The target is DNA topoisomerase IV from Pedobacter, possibly just one domain of it.

Target sequence: MKILMTALVCGIMACSLGSQAQKLSDNQLKSNIQPIENPVNRLVQLEPVSFEYNKDWSTRLKLGQNKQFGFVAEDLGKVFPELVFTQNKDYPSGKNASKMASVNKVDLEALVPVLVAAMKEQQAEIENLKKEISGLKNAGLADQKQRMQGK

Starting binder: SELEEQIMILAITFIIMMRALYEKAEEIRRRARRRRDRDREEVEEELRQVLRQAEAVTSAFRSHLLLLLLEA

Structure prediction before any mutation:
Amino acid sequence: MKILMTALVCGIMACSLGSQAQKLSDNQLKSNIQPIENPVNRLVQLEPVSFEYNKDWSTRLKLGQNKQFGFVAEDLGKVFPELVFTQNKDYPSGKNASKMASVNKVDLEALVPVLVAAMKEQQAEIENLKKEISGLKNAGLADQKQRMQGK
Amino acid sequence: SELEEQIMILAITFIIMMRALYEKAEEIRRRARRRRDRDREEVEEELRQVLRQAEAVTSAFRSHLLLLLLEA
């Protein structure tokens, strides 16, 4: 029995060491990798706001007391449901008792990749605008050249 | 943090402003198509004005972002 328990512990330790030493690539960790779709169209639907938390709830739930900038979580969730998550918070409710409130939170950092995608899309639109302007200029020069030759 | 929130709002405001300029360019294109005998030089100048405005908005965004980062 003691020899069996020793062999089991050694086996567990060896497996743990192997797992800790293993290097994993992002291709192994991430699946269903897709481009971010319609980043500009979605971002322009957002309504940035300034707000303050209700004073009673801010005190009970230990939220911010000062004016803040952000979004109404339910409104953001209409555009980016994947960025809104529920957080349960405990608060005191009488003698040696507590209650739980469920609040929606926004993952603002997850908007950073969406902003990058939107800025790239808008840069492509600018490059296309430059090409369009150049094309109009070249067509105008060709028309002017033809008029001079037809004289 | 307050800095991160300010940068996020600035970036979204920039995207909104650039979208508005894109829509202005689309309106110029629609008007030019309706005229049938559009003046290419006039359309070119109108679109070039939109491009200048887009470059100005981009420059303002970079300047404001730099000021926010220097205050940190």

All structures and outcomes here are model predictions, and none comes from an experiment.

The first variant makes the binder replacements Arg19→Ala in helix 1 and Val43→Ile in helix 2. The predicted effect is strongly negative. Arg19 lies against target Val40 and Val44 and hydrogen-bonds to Asn41, whereas alanine only grazes that surface. Ile43 keeps valine's contact with target Leu136, so the shortening at 19 is the likelier cause. The starting binder remains the working design.

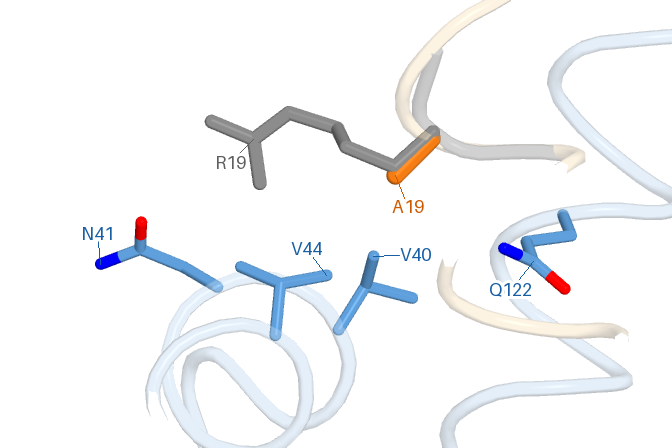
Arg19→Ala beside target Val40, Asn41 and Val44, with the old side chain gray, the new one orange and target residues blue. In every panel, a dashed line is a polar contact in that particular model; the description keeps to bonds found in a majority of the models.

Glu5→Arg with Arg19→His, both in helix 1, is predicted to be tolerated, without displacing the working design. Glu5 hardly reaches the target, while Arg5 rests on target loop residue Phe69 and hydrogen-bonds to its backbone. Binder Met8 loses target Leu115. His19 gives up the Asn41 bond but still covers both valines, suggesting that this coverage matters more.

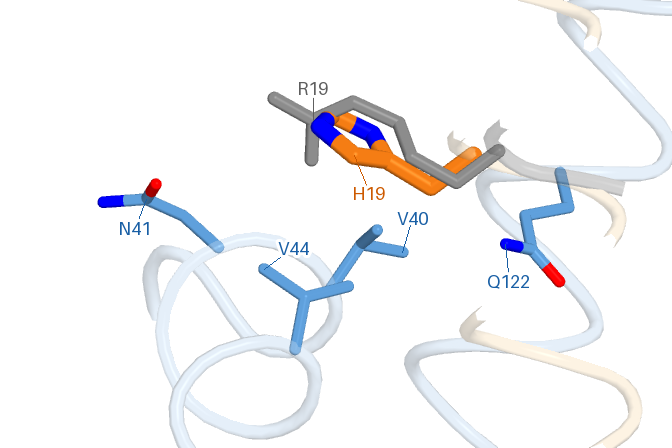
Arg19→His near target Val40, Asn41 and Val44.

Arg29→Glu in helix 1 and Glu44→Asp in helix 2 are together predicted to be severely damaging. Arg29 normally forms a salt bridge with target Glu132, and Glu44 lies along target Leu136 and Lys137. The variant has no reliable docked structure, so charge repulsion at 29 and shorter reach at 44 are only possible explanations.

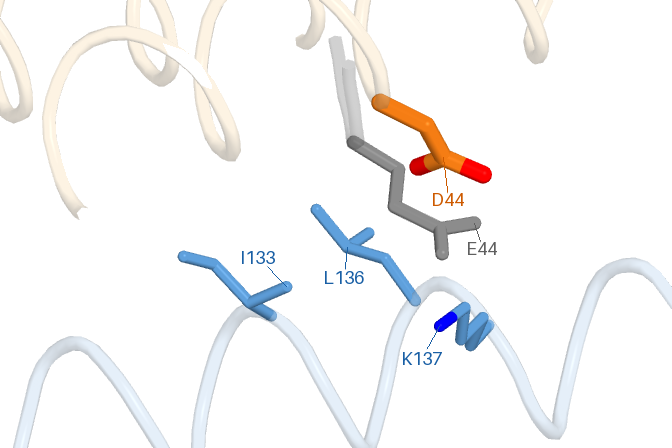
Glu44→Asp with target Ile133, Leu136 and Lys137.

For Met8→Val plus Met18→Ile in helix 1, the predicted effect is positive. Val8 keeps target Leu115 but leaves Leu111, and Ile18 keeps target Gln122 but leaves Ile126. Meanwhile, binder Glu4 gains a hydrogen bond to the backbone of target Glu109, and binder Glu5 settles on target Leu108. Swapping flexible methionines for compact, branched side chains may seat the helix better, though neither can be credited alone. This becomes the working design.

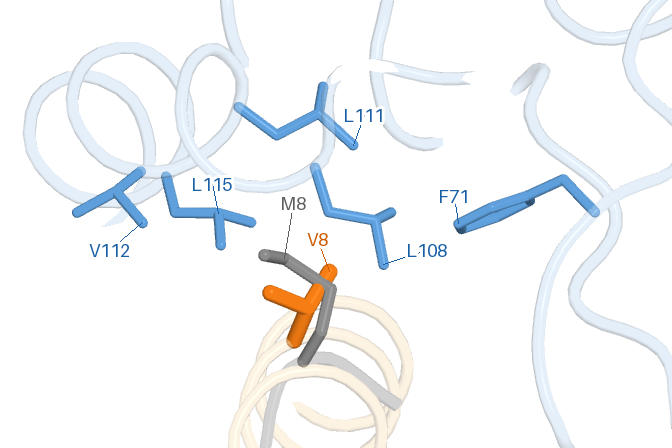
Met8→Val among target Phe71, Leu108, Leu111 and Leu115.

Combining Ile15→Met with Glu44→Asp has a strongly negative predicted effect. Ile15, midway along helix 1, nestles among target Leu43, Leu115, Ala118, Met119 and Gln122, with a backbone hydrogen bond to Gln122. Methionine may fit this pocket poorly, but no dependable pose emerges, and Asp44 also appears in the previous variant that lacks one.

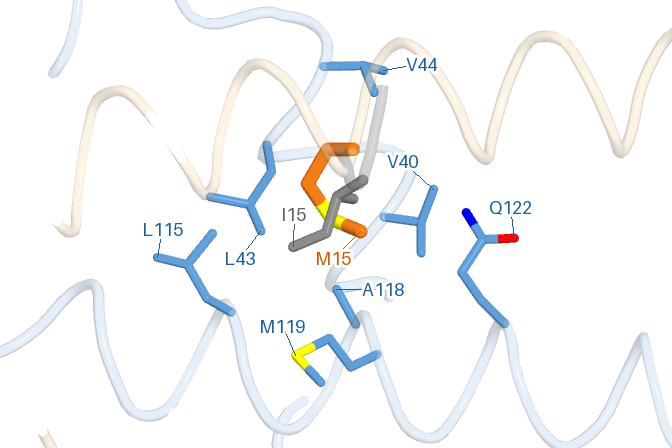
Ile15→Met amid target Leu43, Leu115, Ala118, Met119 and Gln122.

Next come Glu5→Leu and, in helix 2, Arg40→Lys. The predicted effect is neutral, and neither is kept. Leu5 moves from target Leu108 to Phe69 and Gly70. Lys40 loses target Leu136 but retains Ala139 and the salt bridge to Asp143, so either basic side chain seems to serve.

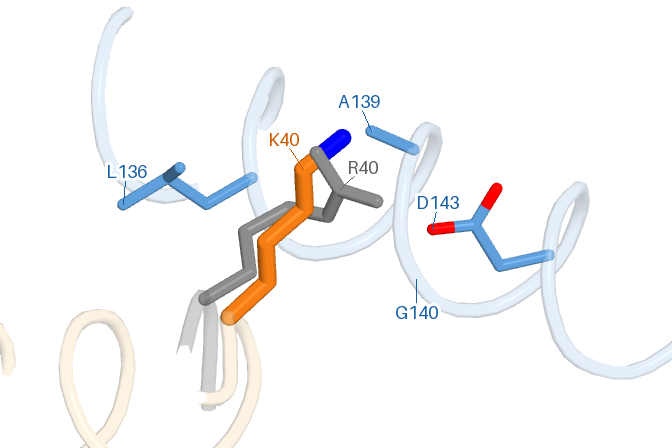
Arg40→Lys beside target Leu136, Ala139 and Asp143.

The helix 1 pair Glu5→Arg and Tyr22→Gln is predicted to be tolerated, leaving the working design unchanged. Arg5 again bonds to the target Phe69 backbone, this time also touching Leu108. Gln22 lies against target Glu125 as tyrosine does, so the ring appears dispensable. Elsewhere, binder Val43 loses target Leu136.

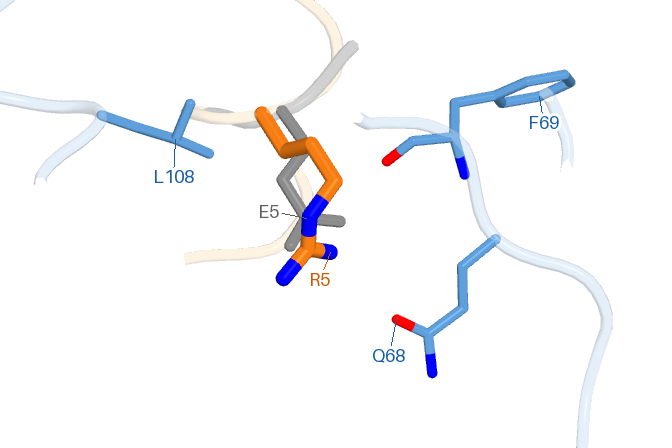
Glu5→Arg near target Gln68, Phe69 and Leu108.

With Ile15→Phe and Leu51→Phe, the variant is predicted to be highly damaging. Leu51, in helix 2, normally fits against target Leu129, Lys130 and Ile133. Both replacements put a bulky ring where an aliphatic side chain is already well surrounded. Crowding is plausible, but without a trustworthy pose it cannot be assigned to either site.

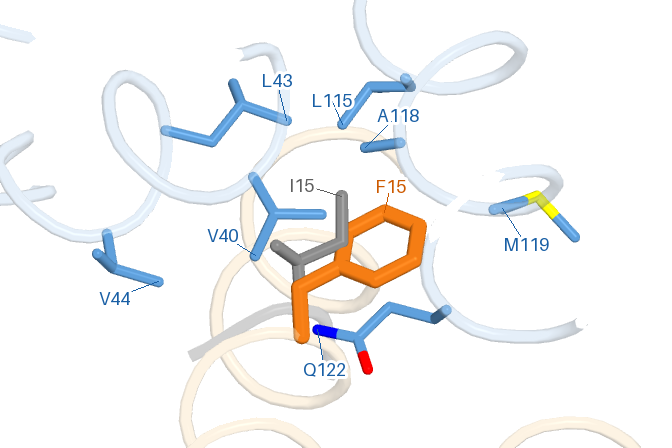
Ile15→Phe with target Leu43, Leu115, Ala118, Met119 and Gln122.

Arg40→His and Arg48→Gly, both in helix 2, have little predicted effect and are not carried forward. His40 stays on target Leu136 and Ala139, exchanging the Asp143 salt bridge for a hydrogen bond. Gly48 nearly gives up arginine's contact with target Ile133. A neutral polar partner may therefore suffice for Asp143, and the side chain at 48 looks secondary.

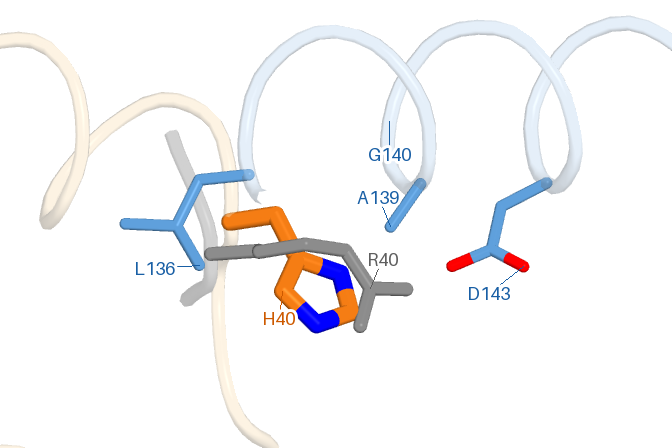
Arg40→His beside target Leu136, Ala139 and Asp143.

The predicted effect of Glu44→Asn with Leu51→Met is sharply negative. No credible complex is modelled, so there are no new contacts to inspect. Methionine lacks the branching that leucine presents to target Leu129 and Ile133. Asparagine, like aspartate, is shorter than glutamate and less suited to a helix, and it may cover target Leu136 poorly. Either could be responsible.

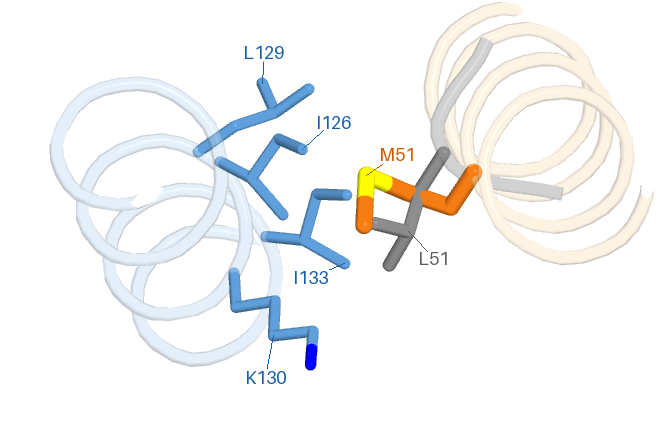
Leu51→Met among target Ile126, Leu129, Lys130 and Ile133.

Phe14→Ser together with Ile15→Val in helix 1 is predicted to be tolerated, and the working design stands. Ser14 loses target Met119. Val15 keeps target Leu43 and Gln122, including the backbone bond, but leaves Leu115, Ala118 and Met119 and takes over Val40 from binder Arg19. Helix 2 may compensate: binder Thr58 reaches target Met119, Ala54 meets Ile126, and Glu55 forms a salt bridge with Lys130.

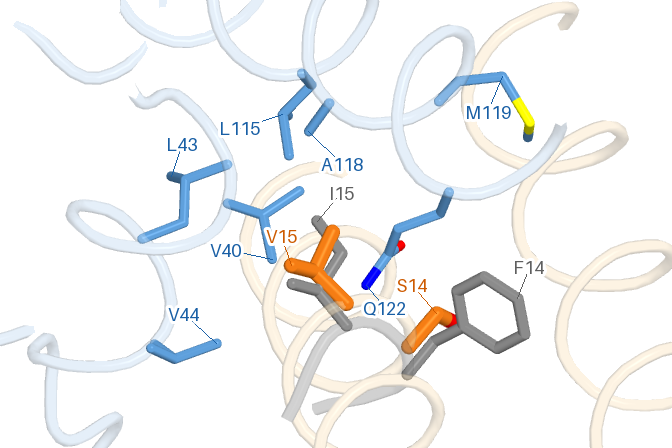
Ile15→Val and Phe14→Ser near target Val40, Leu43, Leu115, Met119 and Gln122.

For Glu4→Lys at the start of helix 1 and Glu55→Asn in helix 2, the predicted effect is neutral, so neither is retained. Glu4 bonds to the backbone of target Glu109 but also brings like charges together. Lys4 trades that arrangement for a salt bridge, with no evident net gain. Asn55 gives up only a faint contact with target Lys130.

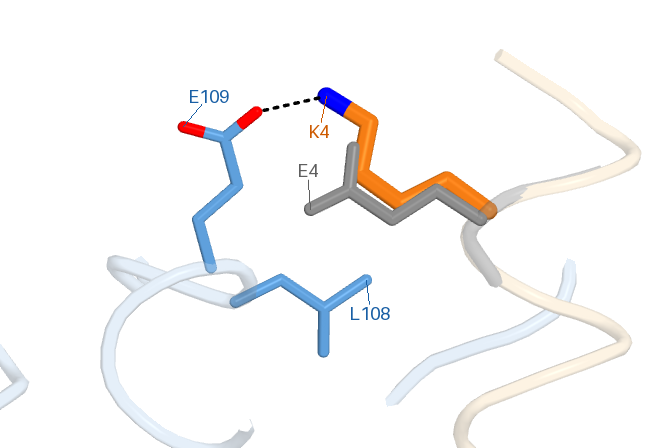
Glu4→Lys beside target Leu108 and Glu109.

Ile16→Val in helix 1 with Glu44→Pro is predicted to be tolerated, though it is not adopted. Val16 preserves the contact with target Val44. Pro44 keeps target Leu136 and loses Lys137, while binder Arg40 slips off target Leu136 and Ala139. Since proline disfavors helices and has no charge, neither property readily explains the Asp44 and Asn44 results. Nonpolar contact with Leu136 may be what counts.

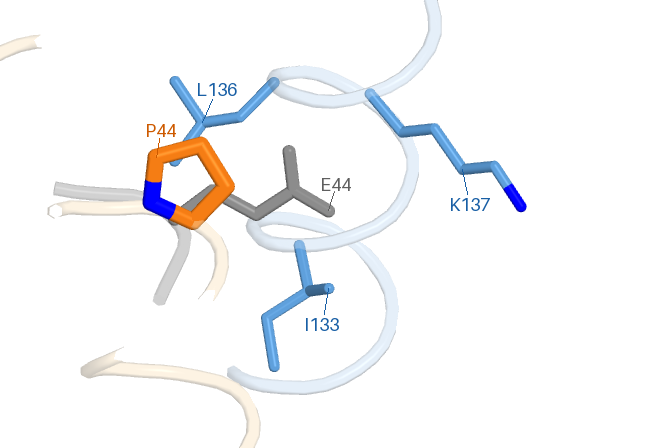
Glu44→Pro with target Ile133, Leu136 and Lys137.

Pairing Leu51→Ile with Glu55→Tyr gives a strongly negative predicted effect. Ile51 touches the same target residues as leucine, and Tyr55 adds a hydrogen bond to target Lys130. Binder Ala25 gains target Leu129, while binder Val43 loses Leu136. These contacts do not explain so large a drop, although isoleucine's different branching or tyrosine's bulk could disturb the fit.

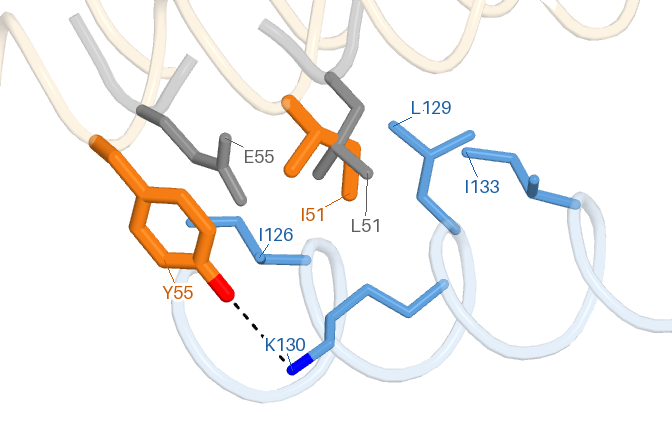
Leu51→Ile and Glu55→Tyr near target Ile126, Leu129, Lys130 and Ile133.

The variant with Val8→Ala and Ile18→Leu is predicted to be damaging. Ala8 only brushes target Leu115, and the bond from binder Glu4 to the target Glu109 backbone disappears. Leu18 still lies against target Gln122. The likelier explanation is that alanine underfills a hydrophobic site, though a contribution from Leu18 cannot be excluded.

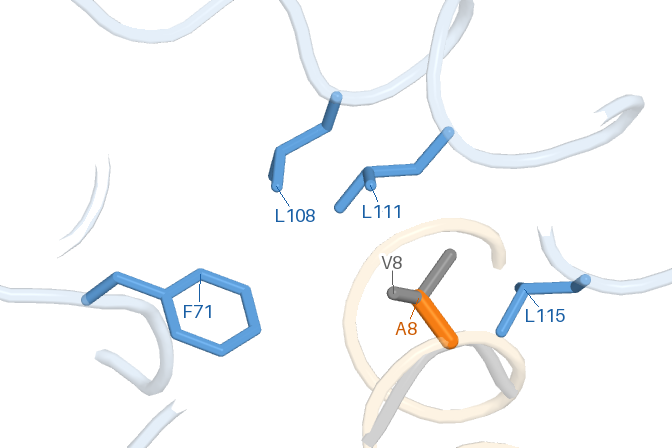
Val8→Ala among target Phe71, Leu108, Leu111 and Leu115.

Glu4→Leu plus Arg29→Asn leaves the prediction about level, and the working design stays. Leu4 removes the like-charge pairing and lies against target Leu108 and Glu109, at the cost of the backbone bond. Asn29 hydrogen-bonds to target Glu132 in place of the salt bridge, suggesting that a positive charge is optional there.

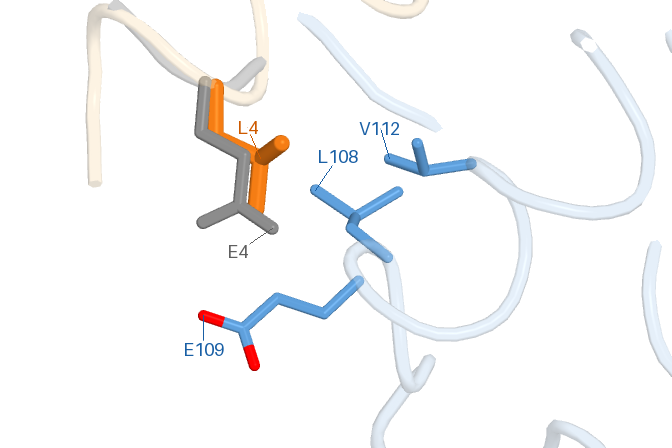
Glu4→Leu beside target Leu108, Glu109 and Val112.

A negative effect is predicted for Glu4→Ile with Leu51→Gln. Ile4 touches target Glu109 without reaching Leu108 or keeping the backbone bond. Gln51 retains target Lys130 and Ile133 but loses Leu129. Position 4 has accepted other side chains, so a polar amide on the hydrophobic patch at 51 is the more probable cause.

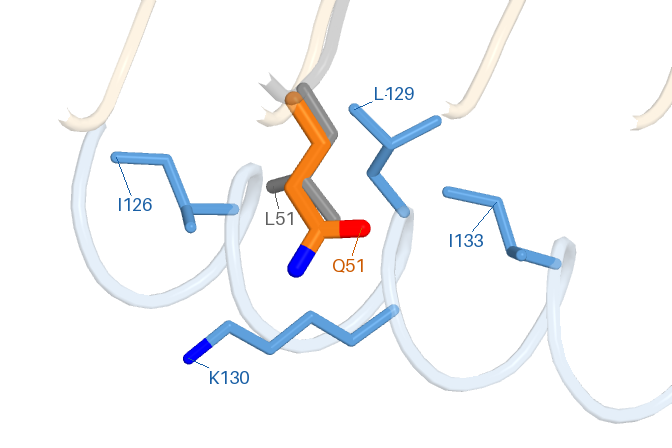
Leu51→Gln among target Ile126, Leu129, Lys130 and Ile133.

Val8→Met and Arg19→Lys together are predicted to be very damaging. Met8 lands on target Gly70, Phe71 and Leu108 instead of Leu115, and Lys19 keeps target Val44 but loses Val40 and Asn41. Binder Glu4, Glu5 and Ile9 lose contacts too, suggesting a shifted helix. Met8 is present in the starting binder, yet reverting to it may still contribute here. Lysine, despite its charge, may lack the flat surface that arginine and histidine offer.

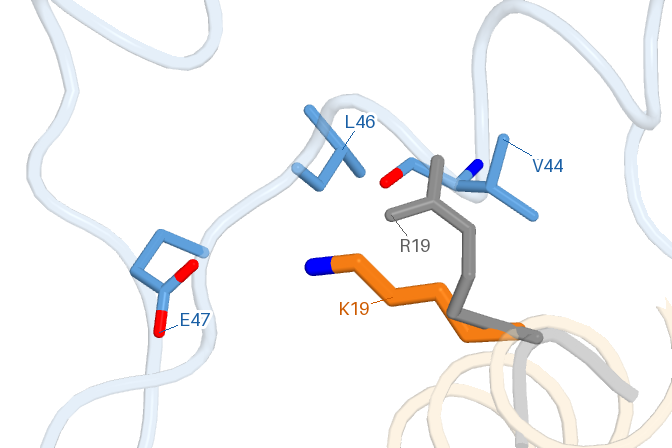
Arg19→Lys with target Val44, Leu46 and Glu47, the old binder laid onto the new pose.

Glu4→Leu with Ile12→Leu, both in helix 1, is predicted to be advantageous. Leu4 again covers target Leu108 and Glu109. Leu12 keeps target Leu43 and Phe71 while exchanging Leu115 for Pro48, and binder Val8 takes over from Ile9 in touching Phe71. Leu4 brings no gain alongside Asn29, which hints that leucine's fit against the target loops at 12 matters, but neither replacement is tested alone. This becomes the working design.

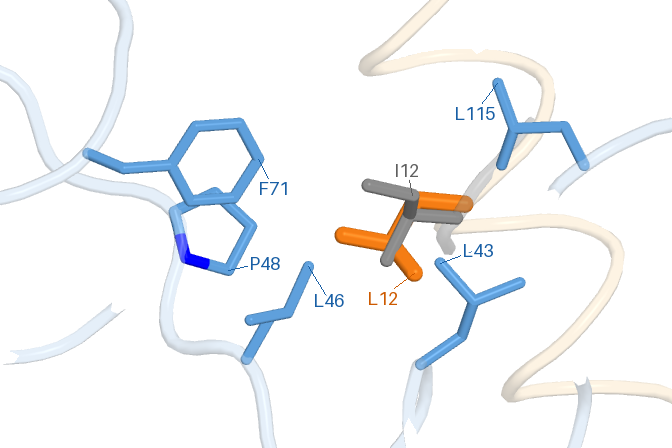
Ile12→Leu among target Leu43, Pro48, Phe71 and Leu115.

That variant is the best overall. It carries Glu4→Leu, Met8→Val, Ile12→Leu and Met18→Ile, is predicted to be far better than the starting binder, and has a confidently modelled interface.

Final binder: SELLEQIVILALTFIIMIRALYEKAEEIRRRARRRRDRDREEVEEELRQVLRQAEAVTSAFRSHLLLLLLEA

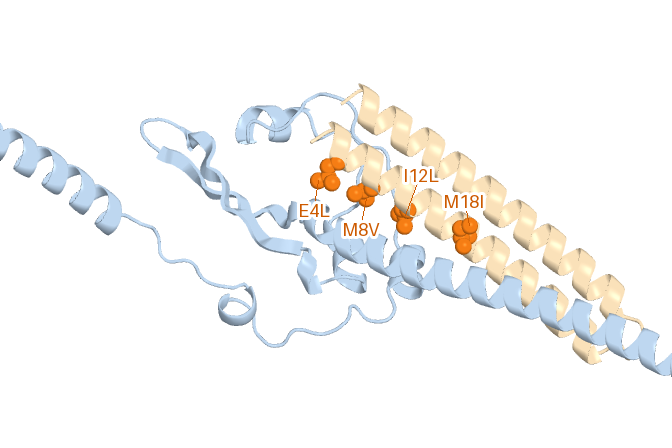
The final complex, with the target pale blue, the binder pale orange and side chains that differ from the start as orange spheres.

Because replacements come in pairs, individual preferences are inferences. Along binder helix 1, the predictions favor compact aliphatic side chains on the hydrophobic surface around target Leu43, Phe71, Leu108 and Leu115: Leu4, Val8, Leu12, and isoleucine or valine at 15, followed by Ile18 against target Gln122. Position 19 does best with arginine or histidine covering target Val40 and Val44.

In helix 2, they favor keeping Leu51 against target Leu129 and Ile133, since every variant that changes it fares worse, and keeping contact with target Leu136 from position 44. Binder positions 29 and 40 accept either basic or neutral hydrogen-bonding partners for target Glu132 and Asp143, while 5, 14, 22 and 48 appear permissive. The predictions argue against alanine or methionine at 8, methionine or phenylalanine at 15, alanine or lysine at 19, an acid at 29, and aspartate or asparagine at 44.